Target, an RNA recognition motif from Candidatus Kentron sp. SD: MKKLRVTGFPPIVSKDEIIRVFGNYGTIKEVKKAFGAGIAYVYMTYDYQASKAVKELNGTKILLINFPSFKSSGGTFYFFLYTPSRTME

Starting design, a 65-residue minibinder: MKRMVFRAVRRMQKEVEKGDSDAEKRRNQNIVLARLRRLRRQNPGMSDETFQDGQDMIYEYYGEQ

The site is a stretch of the target's β-sheet, carrying basic residues (Lys3, Arg5, Lys32, Lys33) and tyrosines (Tyr41, Tyr43), together with a loop that presents Phe35. The binder's second helix meets that loop, while its third helix and tail lie along the sheet. All structures and binding outcomes here come from computation, not measurement.

## Candidate 1

The binder's second helix takes glutamine in place of Arg26 and aspartate in place of Gln29. The arginine rests against target Phe35, and Gln29 hydrogen-bonds to that residue's backbone. Predicted affinity is essentially unchanged, so the starting design remains the incumbent.

Gln26 still leans on target Phe35, but Asp29 only grazes it. Elsewhere, binder Tyr62 gains contact with Phe35, binder Glu64 forms a salt bridge to target Lys33, and binder Gln65 loses its bond to target Lys15. These gains and losses may cancel.

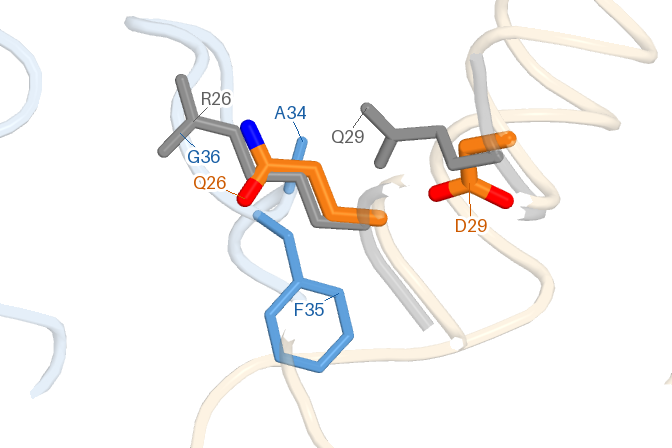
Glutamine in place of Arg26 and aspartate in place of Gln29, with old side chains gray, new ones orange, and target Ala34, Phe35 and Gly36 blue. These views use one predicted model apiece and draw its polar contacts as dashes; the discussion ignores those that don't recur across predictions.

## Candidate 2

The binder's tail receives phenylalanine in place of Glu64 and methionine in place of Gln65. Glu64 pairs backbone to backbone with target Lys33 and touches Phe35; Gln65 makes a backbone hydrogen bond with target Lys15. The pair is predicted to impair binding and is dropped. No reliable pose emerges, though hydrophobic side chains plausibly suit this lysine-rich edge poorly.

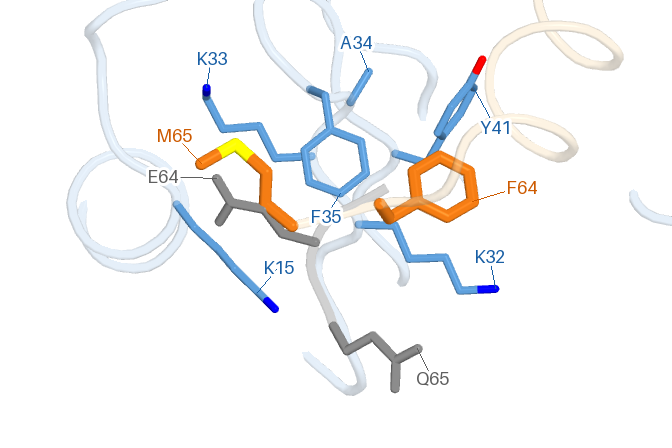
Phenylalanine in place of Glu64 and methionine in place of Gln65, with target Lys15, Lys33 and Phe35.

## Candidate 3

The substitutions are arginine in place of Lys25 and phenylalanine in place of Arg26, two second-helix residues that lie against target Phe35. Predicted affinity is higher, and this candidate becomes the incumbent.

Both new side chains keep that contact, and Phe26 also reaches target Gly36. Binder Glu64 adds packing and a salt bridge with target Lys33. An aromatic ring may cover the loop better, but neither substitution can be credited alone.

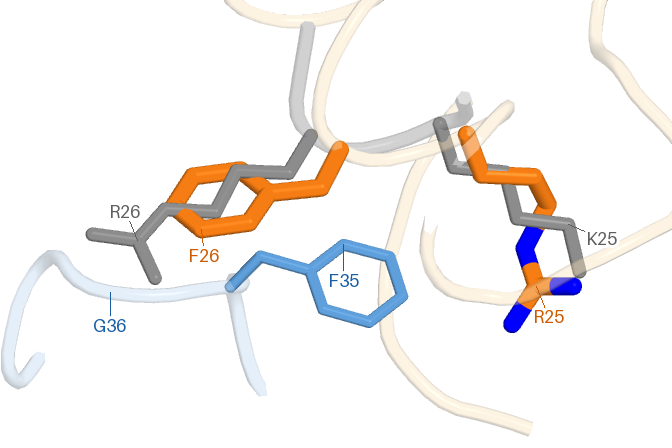
Phenylalanine in place of Arg26 and arginine in place of Lys25, beside target Phe35 and Gly36.

## Candidate 4

This candidate has aspartate in place of Glu60 and glutamine in place of Glu64. From the third helix, Glu60 forms a salt bridge with target Lys3, touches Tyr41 and hydrogen-bonds to Tyr43; Glu64 holds target Lys33 and Phe35. Predicted affinity is lower, and the incumbent stays.

Asp60 pairs with target Lys3 and Lys32 and keeps Tyr43, but leaves Tyr41. Gln64 retains its contacts except the salt bridge. Shorter reach, lost charge or both could be responsible.

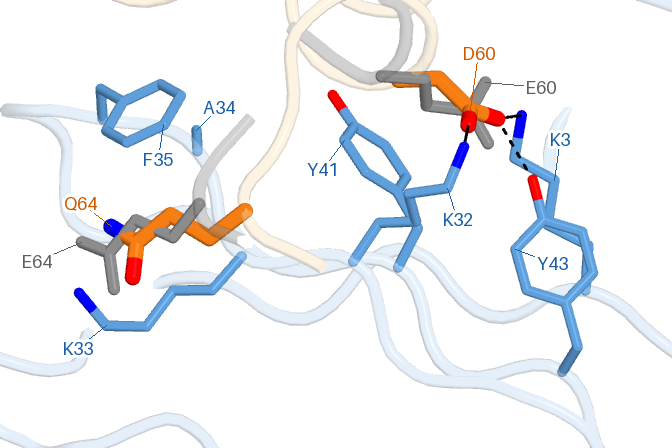
Glutamine in place of Glu64 and aspartate in place of Glu60, with target Lys3, Lys32, Lys33, Tyr41 and Tyr43.

## Candidate 5

Glutamate goes in place of Asp56, and arginine in place of Glu64. Asp56, on the third helix, pairs with target Arg5 and both touches and hydrogen-bonds to Tyr41; Glu64 pairs with target Lys33. Predicted affinity is far lower, and neither is kept.

The complex cannot be modelled with confidence. Arg64 may repel target Lys33, and the longer Glu56 may fit poorly against target Tyr41.

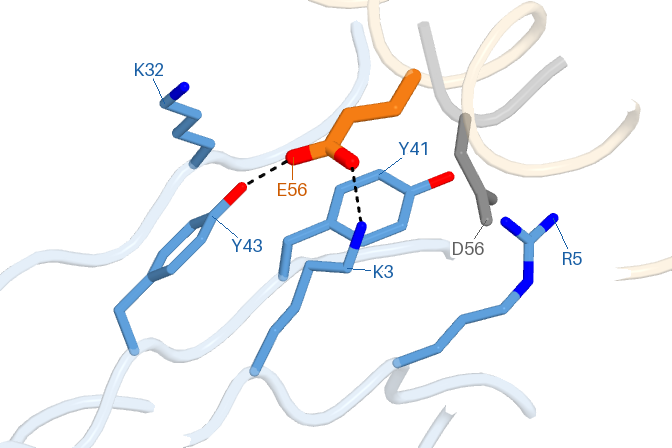
Glutamate in place of Asp56, with target residues including Arg5 and Tyr41.

## Candidate 6

Here the binder carries valine in place of Gln29, which bonds to the backbone of target Phe35, and lysine in place of Glu60, which engages target Lys3, Tyr41 and Tyr43. The change is predicted to impair binding severely and is discarded.

There is no dependable pose. Charge reversal beside the target's lysines is the likelier cause, since candidate 1 loses the Gln29 bond without a net cost.

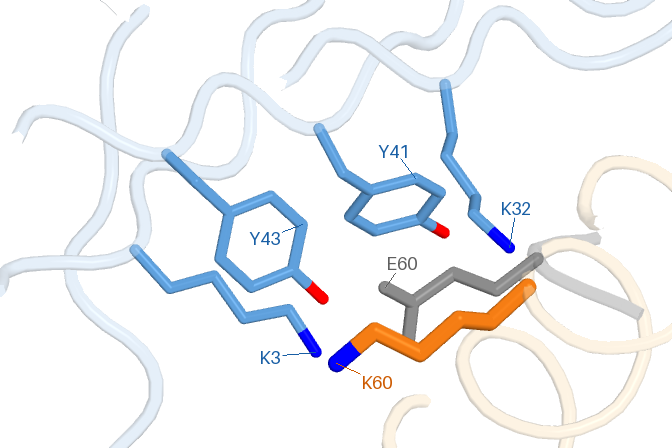
Lysine in place of Glu60, laid onto the earlier design's pose, with target Lys3, Lys32, Tyr41 and Tyr43.

## Candidate 7

Tyrosine in place of Phe26 comes with valine in place of Gln55. Phe26 covers target Phe35 and Gly36, while Gln55, on the third helix, only brushes target Tyr41. Predicted affinity holds about level, leaving the incumbent in place. Both new residues repeat the old contacts, suggesting that the added hydroxyl offers the loop little.

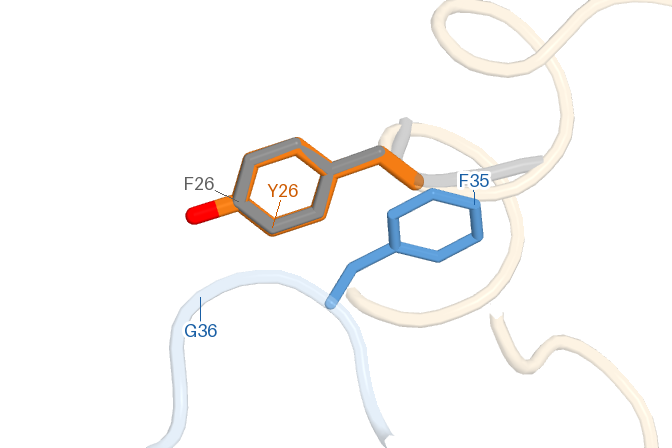
Tyrosine in place of Phe26, beside target Phe35 and Gly36.

## Candidate 8

The third helix takes asparagine in place of Gln55 and valine in place of Tyr62. The old residues just skim target Tyr41 and Phe35, respectively. Predicted affinity is much lower, and the candidate is set aside.

No trustworthy pose results, and such marginal contacts do not explain the loss. Valine, a β-branched residue, might destabilize the helix end or remove support that the tyrosine gives the binder's fold.

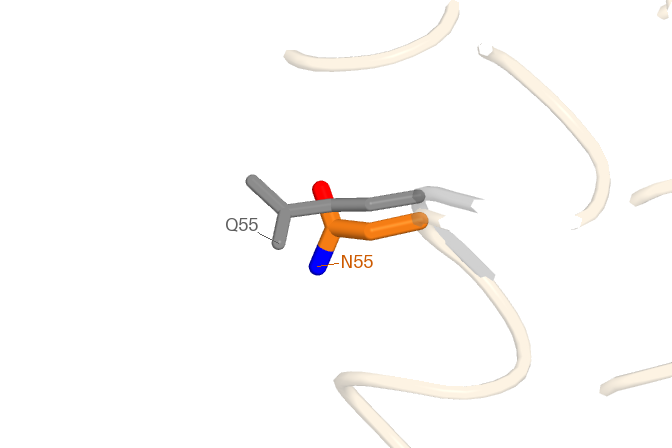
Asparagine in place of Gln55, with no target residue close enough to be drawn.

## Candidate 9

The substitutions are methionine in place of Phe26, which lies over target Phe35 and Gly36, and alanine in place of Gly63, a tail residue in faint contact with target Lys33 and Phe35. Together they are predicted to improve binding, and both enter the incumbent.

Met26 touches only target Phe35, while Ala63 and binder Glu60 now rest against target Lys32. The alanine may add packing and stiffen the tail, although its effect is not isolated.

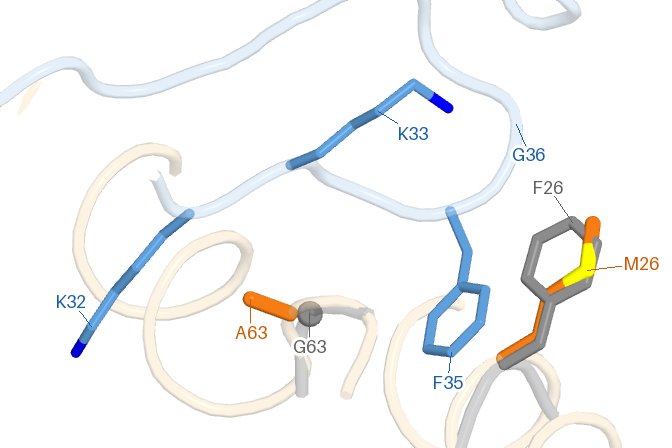
Methionine in place of Phe26 and alanine in place of Gly63, with target Lys32, Lys33, Phe35 and Gly36.

## Candidate 10

This candidate puts methionine in place of Arg3, a first-helix residue with no stable target contact, and glutamate in place of Tyr62, which grazes target Phe35. Predicted affinity is lower, so the incumbent stands.

Met3 gains contact with target Glu89, and Glu62 stays marginal. The contacts leave the decline unexplained, but loss of the tyrosine is again a suspect.

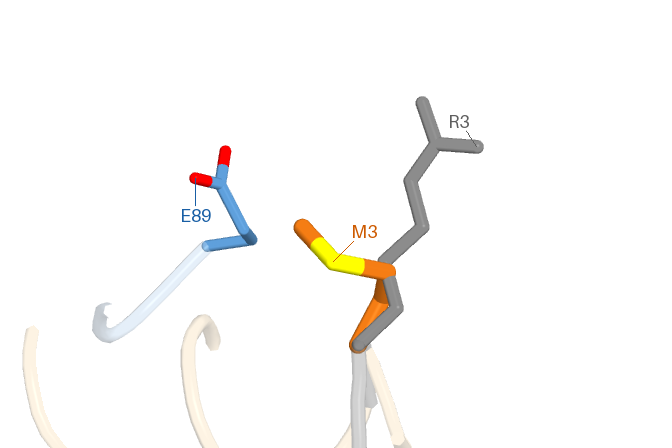
Methionine in place of Arg3, near target Glu89.

## Candidate 11

Valine appears in place of both Met26, which contacts target Phe35, and Gln55, at the fringe of target Tyr41. There is little change in predicted affinity, and neither is adopted.

The valines keep those contacts, while binder Gln29 loses its hydrogen bond to the target loop. As in candidate 1, that bond seems dispensable.

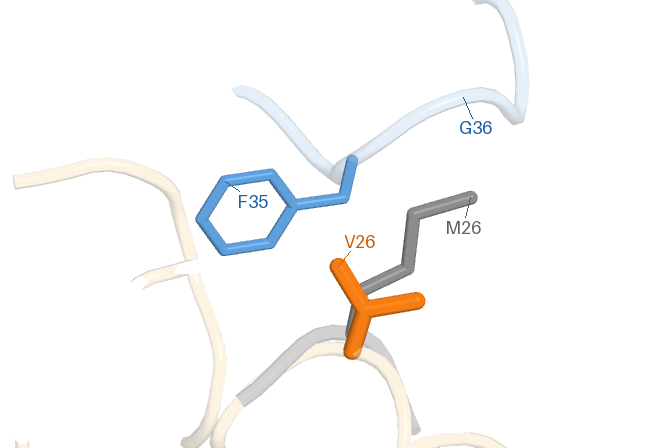
Valine in place of Met26, beside target Phe35 and Gly36.

## Candidate 12

The binder receives phenylalanine in place of Glu60 and glutamine in place of Glu64. Glu60 engages target Lys3, Lys32, Tyr41 and Tyr43, and Glu64 holds target Lys33 and Phe35. The pair is predicted to impair binding greatly and is not retained.

The pose is uncertain. Candidate 4 shares Gln64 and suffers less, though from an earlier incumbent, which suggests that position 60 needs an acid more than a bulky ring.

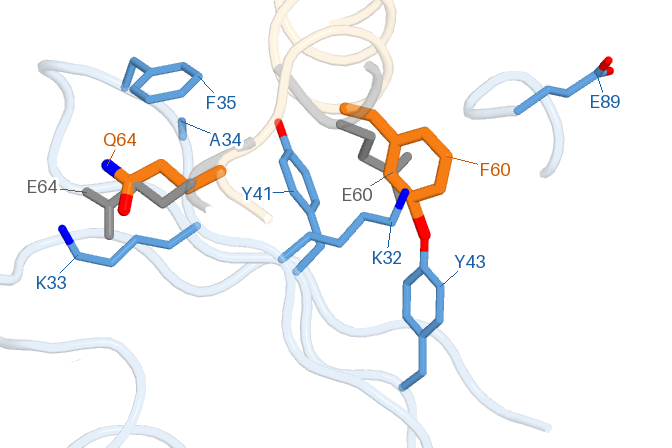
Phenylalanine in place of Glu60 and glutamine in place of Glu64, with target Lys32, Lys33, Phe35, Tyr41 and Tyr43.

## Candidate 13

Tryptophan in place of Met26 is paired with lysine in place of Gln55. The methionine sits against target Phe35, and the glutamine hardly reaches target Tyr41. Predicted affinity is higher, making this the incumbent.

Trp26 spans target Phe35 and Gly36, while Lys55 remains peripheral. Broader coverage of the loop by the indole ring is a reasonable explanation, though the lysine may contribute.

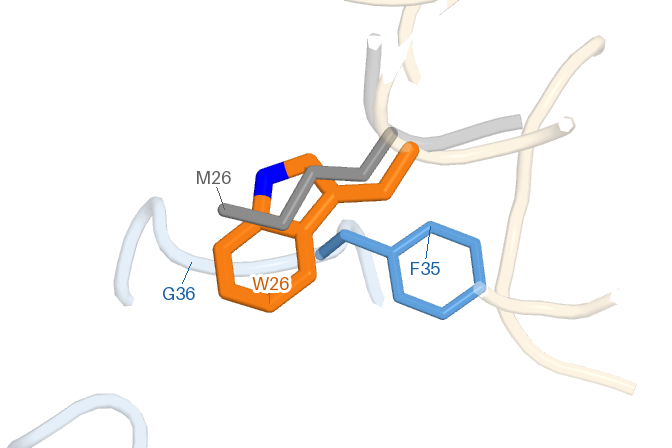
Tryptophan in place of Met26, beside target Phe35 and Gly36.

## Candidate 14

The substitutions are arginine in place of Gln29, bonded to the backbone of target Phe35, and glutamate in place of Asp56, the partner of target Arg5 and Tyr41. Predicted affinity is sharply lower; the incumbent is unchanged.

Arg29 keeps the backbone bond and Glu56 the salt bridge, but the hydrogen bond to Tyr41 disappears. Binder Trp26, Gln52 and Tyr59 also lose contact with target Gly36, Arg5 and Tyr41, respectively. Taken with candidate 5, this suggests that the longer acid disturbs how the helix sits.

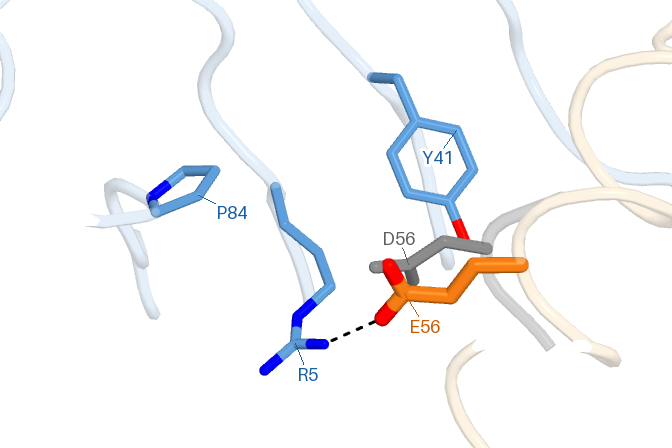
Glutamate in place of Asp56, with target Arg5, Tyr41 and Pro84.

## Candidate 15

Isoleucine goes in place of Arg25, which rests on target Phe35, and valine in place of Tyr62, which only brushes it. The combination is predicted to impair binding heavily and is dropped.

The contacts are essentially the same and give no explanation. Val62 is shared with candidate 8, hinting at an effect within the binder itself.

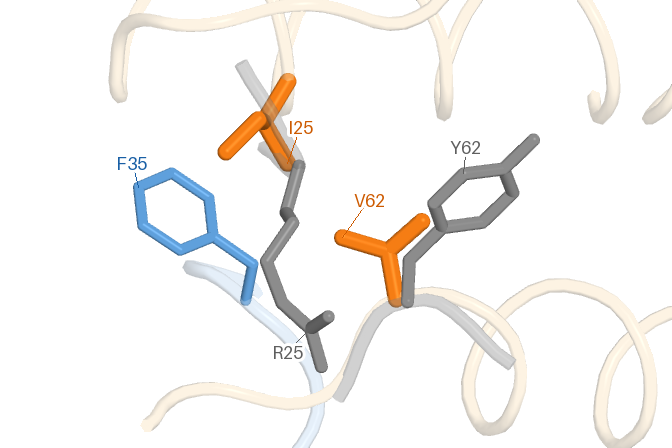
Isoleucine in place of Arg25 and valine in place of Tyr62, with target Phe35.

## Candidate 16

This candidate has arginine in place of Lys2 and aspartate in place of Glu60. Lys2, on the first helix, skims target Ser85 and Thr87; Glu60 engages target Lys3, Lys32, Tyr41 and Tyr43. Predicted affinity is lower, and neither is kept.

Arg2 finds no lasting contact. Asp60 pairs with target Lys32 and keeps Tyr43, but loses Lys3 and Tyr41. As in candidate 4, aspartate appears too short.

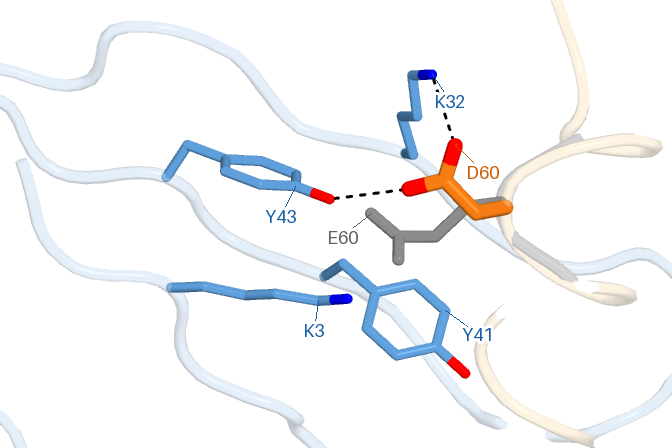
Aspartate in place of Glu60, with target Lys3, Lys32, Tyr41 and Tyr43.

## The resulting design

Candidate 13 is the best overall: MKRMVFRAVRRMQKEVEKGDSDAERWRNQNIVLARLRRLRRQNPGMSDETFQDGKDMIYEYYAEQ

It differs from the start by Arg25, Trp26, Lys55 and Ala63. Its predicted affinity is far higher, and its interface is modelled with confidence.

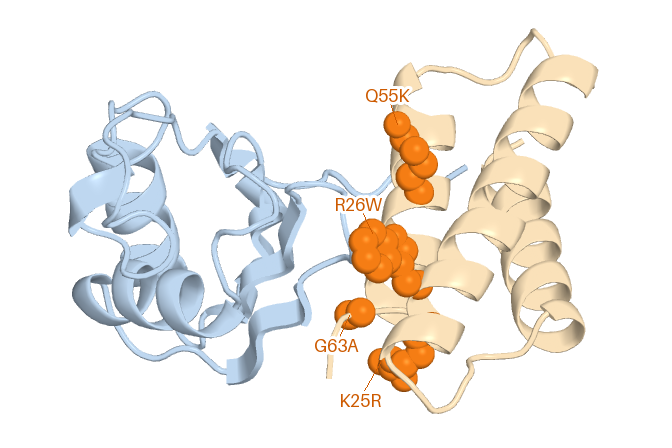
The whole final complex, with the target pale blue, the binder pale orange, and side chains that differ from the start as orange spheres.

The predictions favor a third helix that offers acids of particular lengths to the basic sheet: aspartate at 56 for target Arg5 and Tyr41, and glutamate at 60 for target Lys3, Lys32 and both tyrosines. Between them, binder Tyr59 lies across target Ala34, Ala37, Ile39 and Tyr41, though it is never varied. In the tail, they favor alanine at 63 against target Lys32 and glutamate at 64 against Lys33.

At the target's Phe35 loop, the favored binder combination is Arg25 with a broad ring at 26, a position that tolerates many side chains. The hydrogen bond from binder Gln29 appears optional. The changes to avoid are lengthening Asp56, shortening Glu60, removing or reversing the charge at 60 or 64, and replacing Tyr62 despite its slight contact. Because every substitution is tested alongside another, these preferences remain inferences.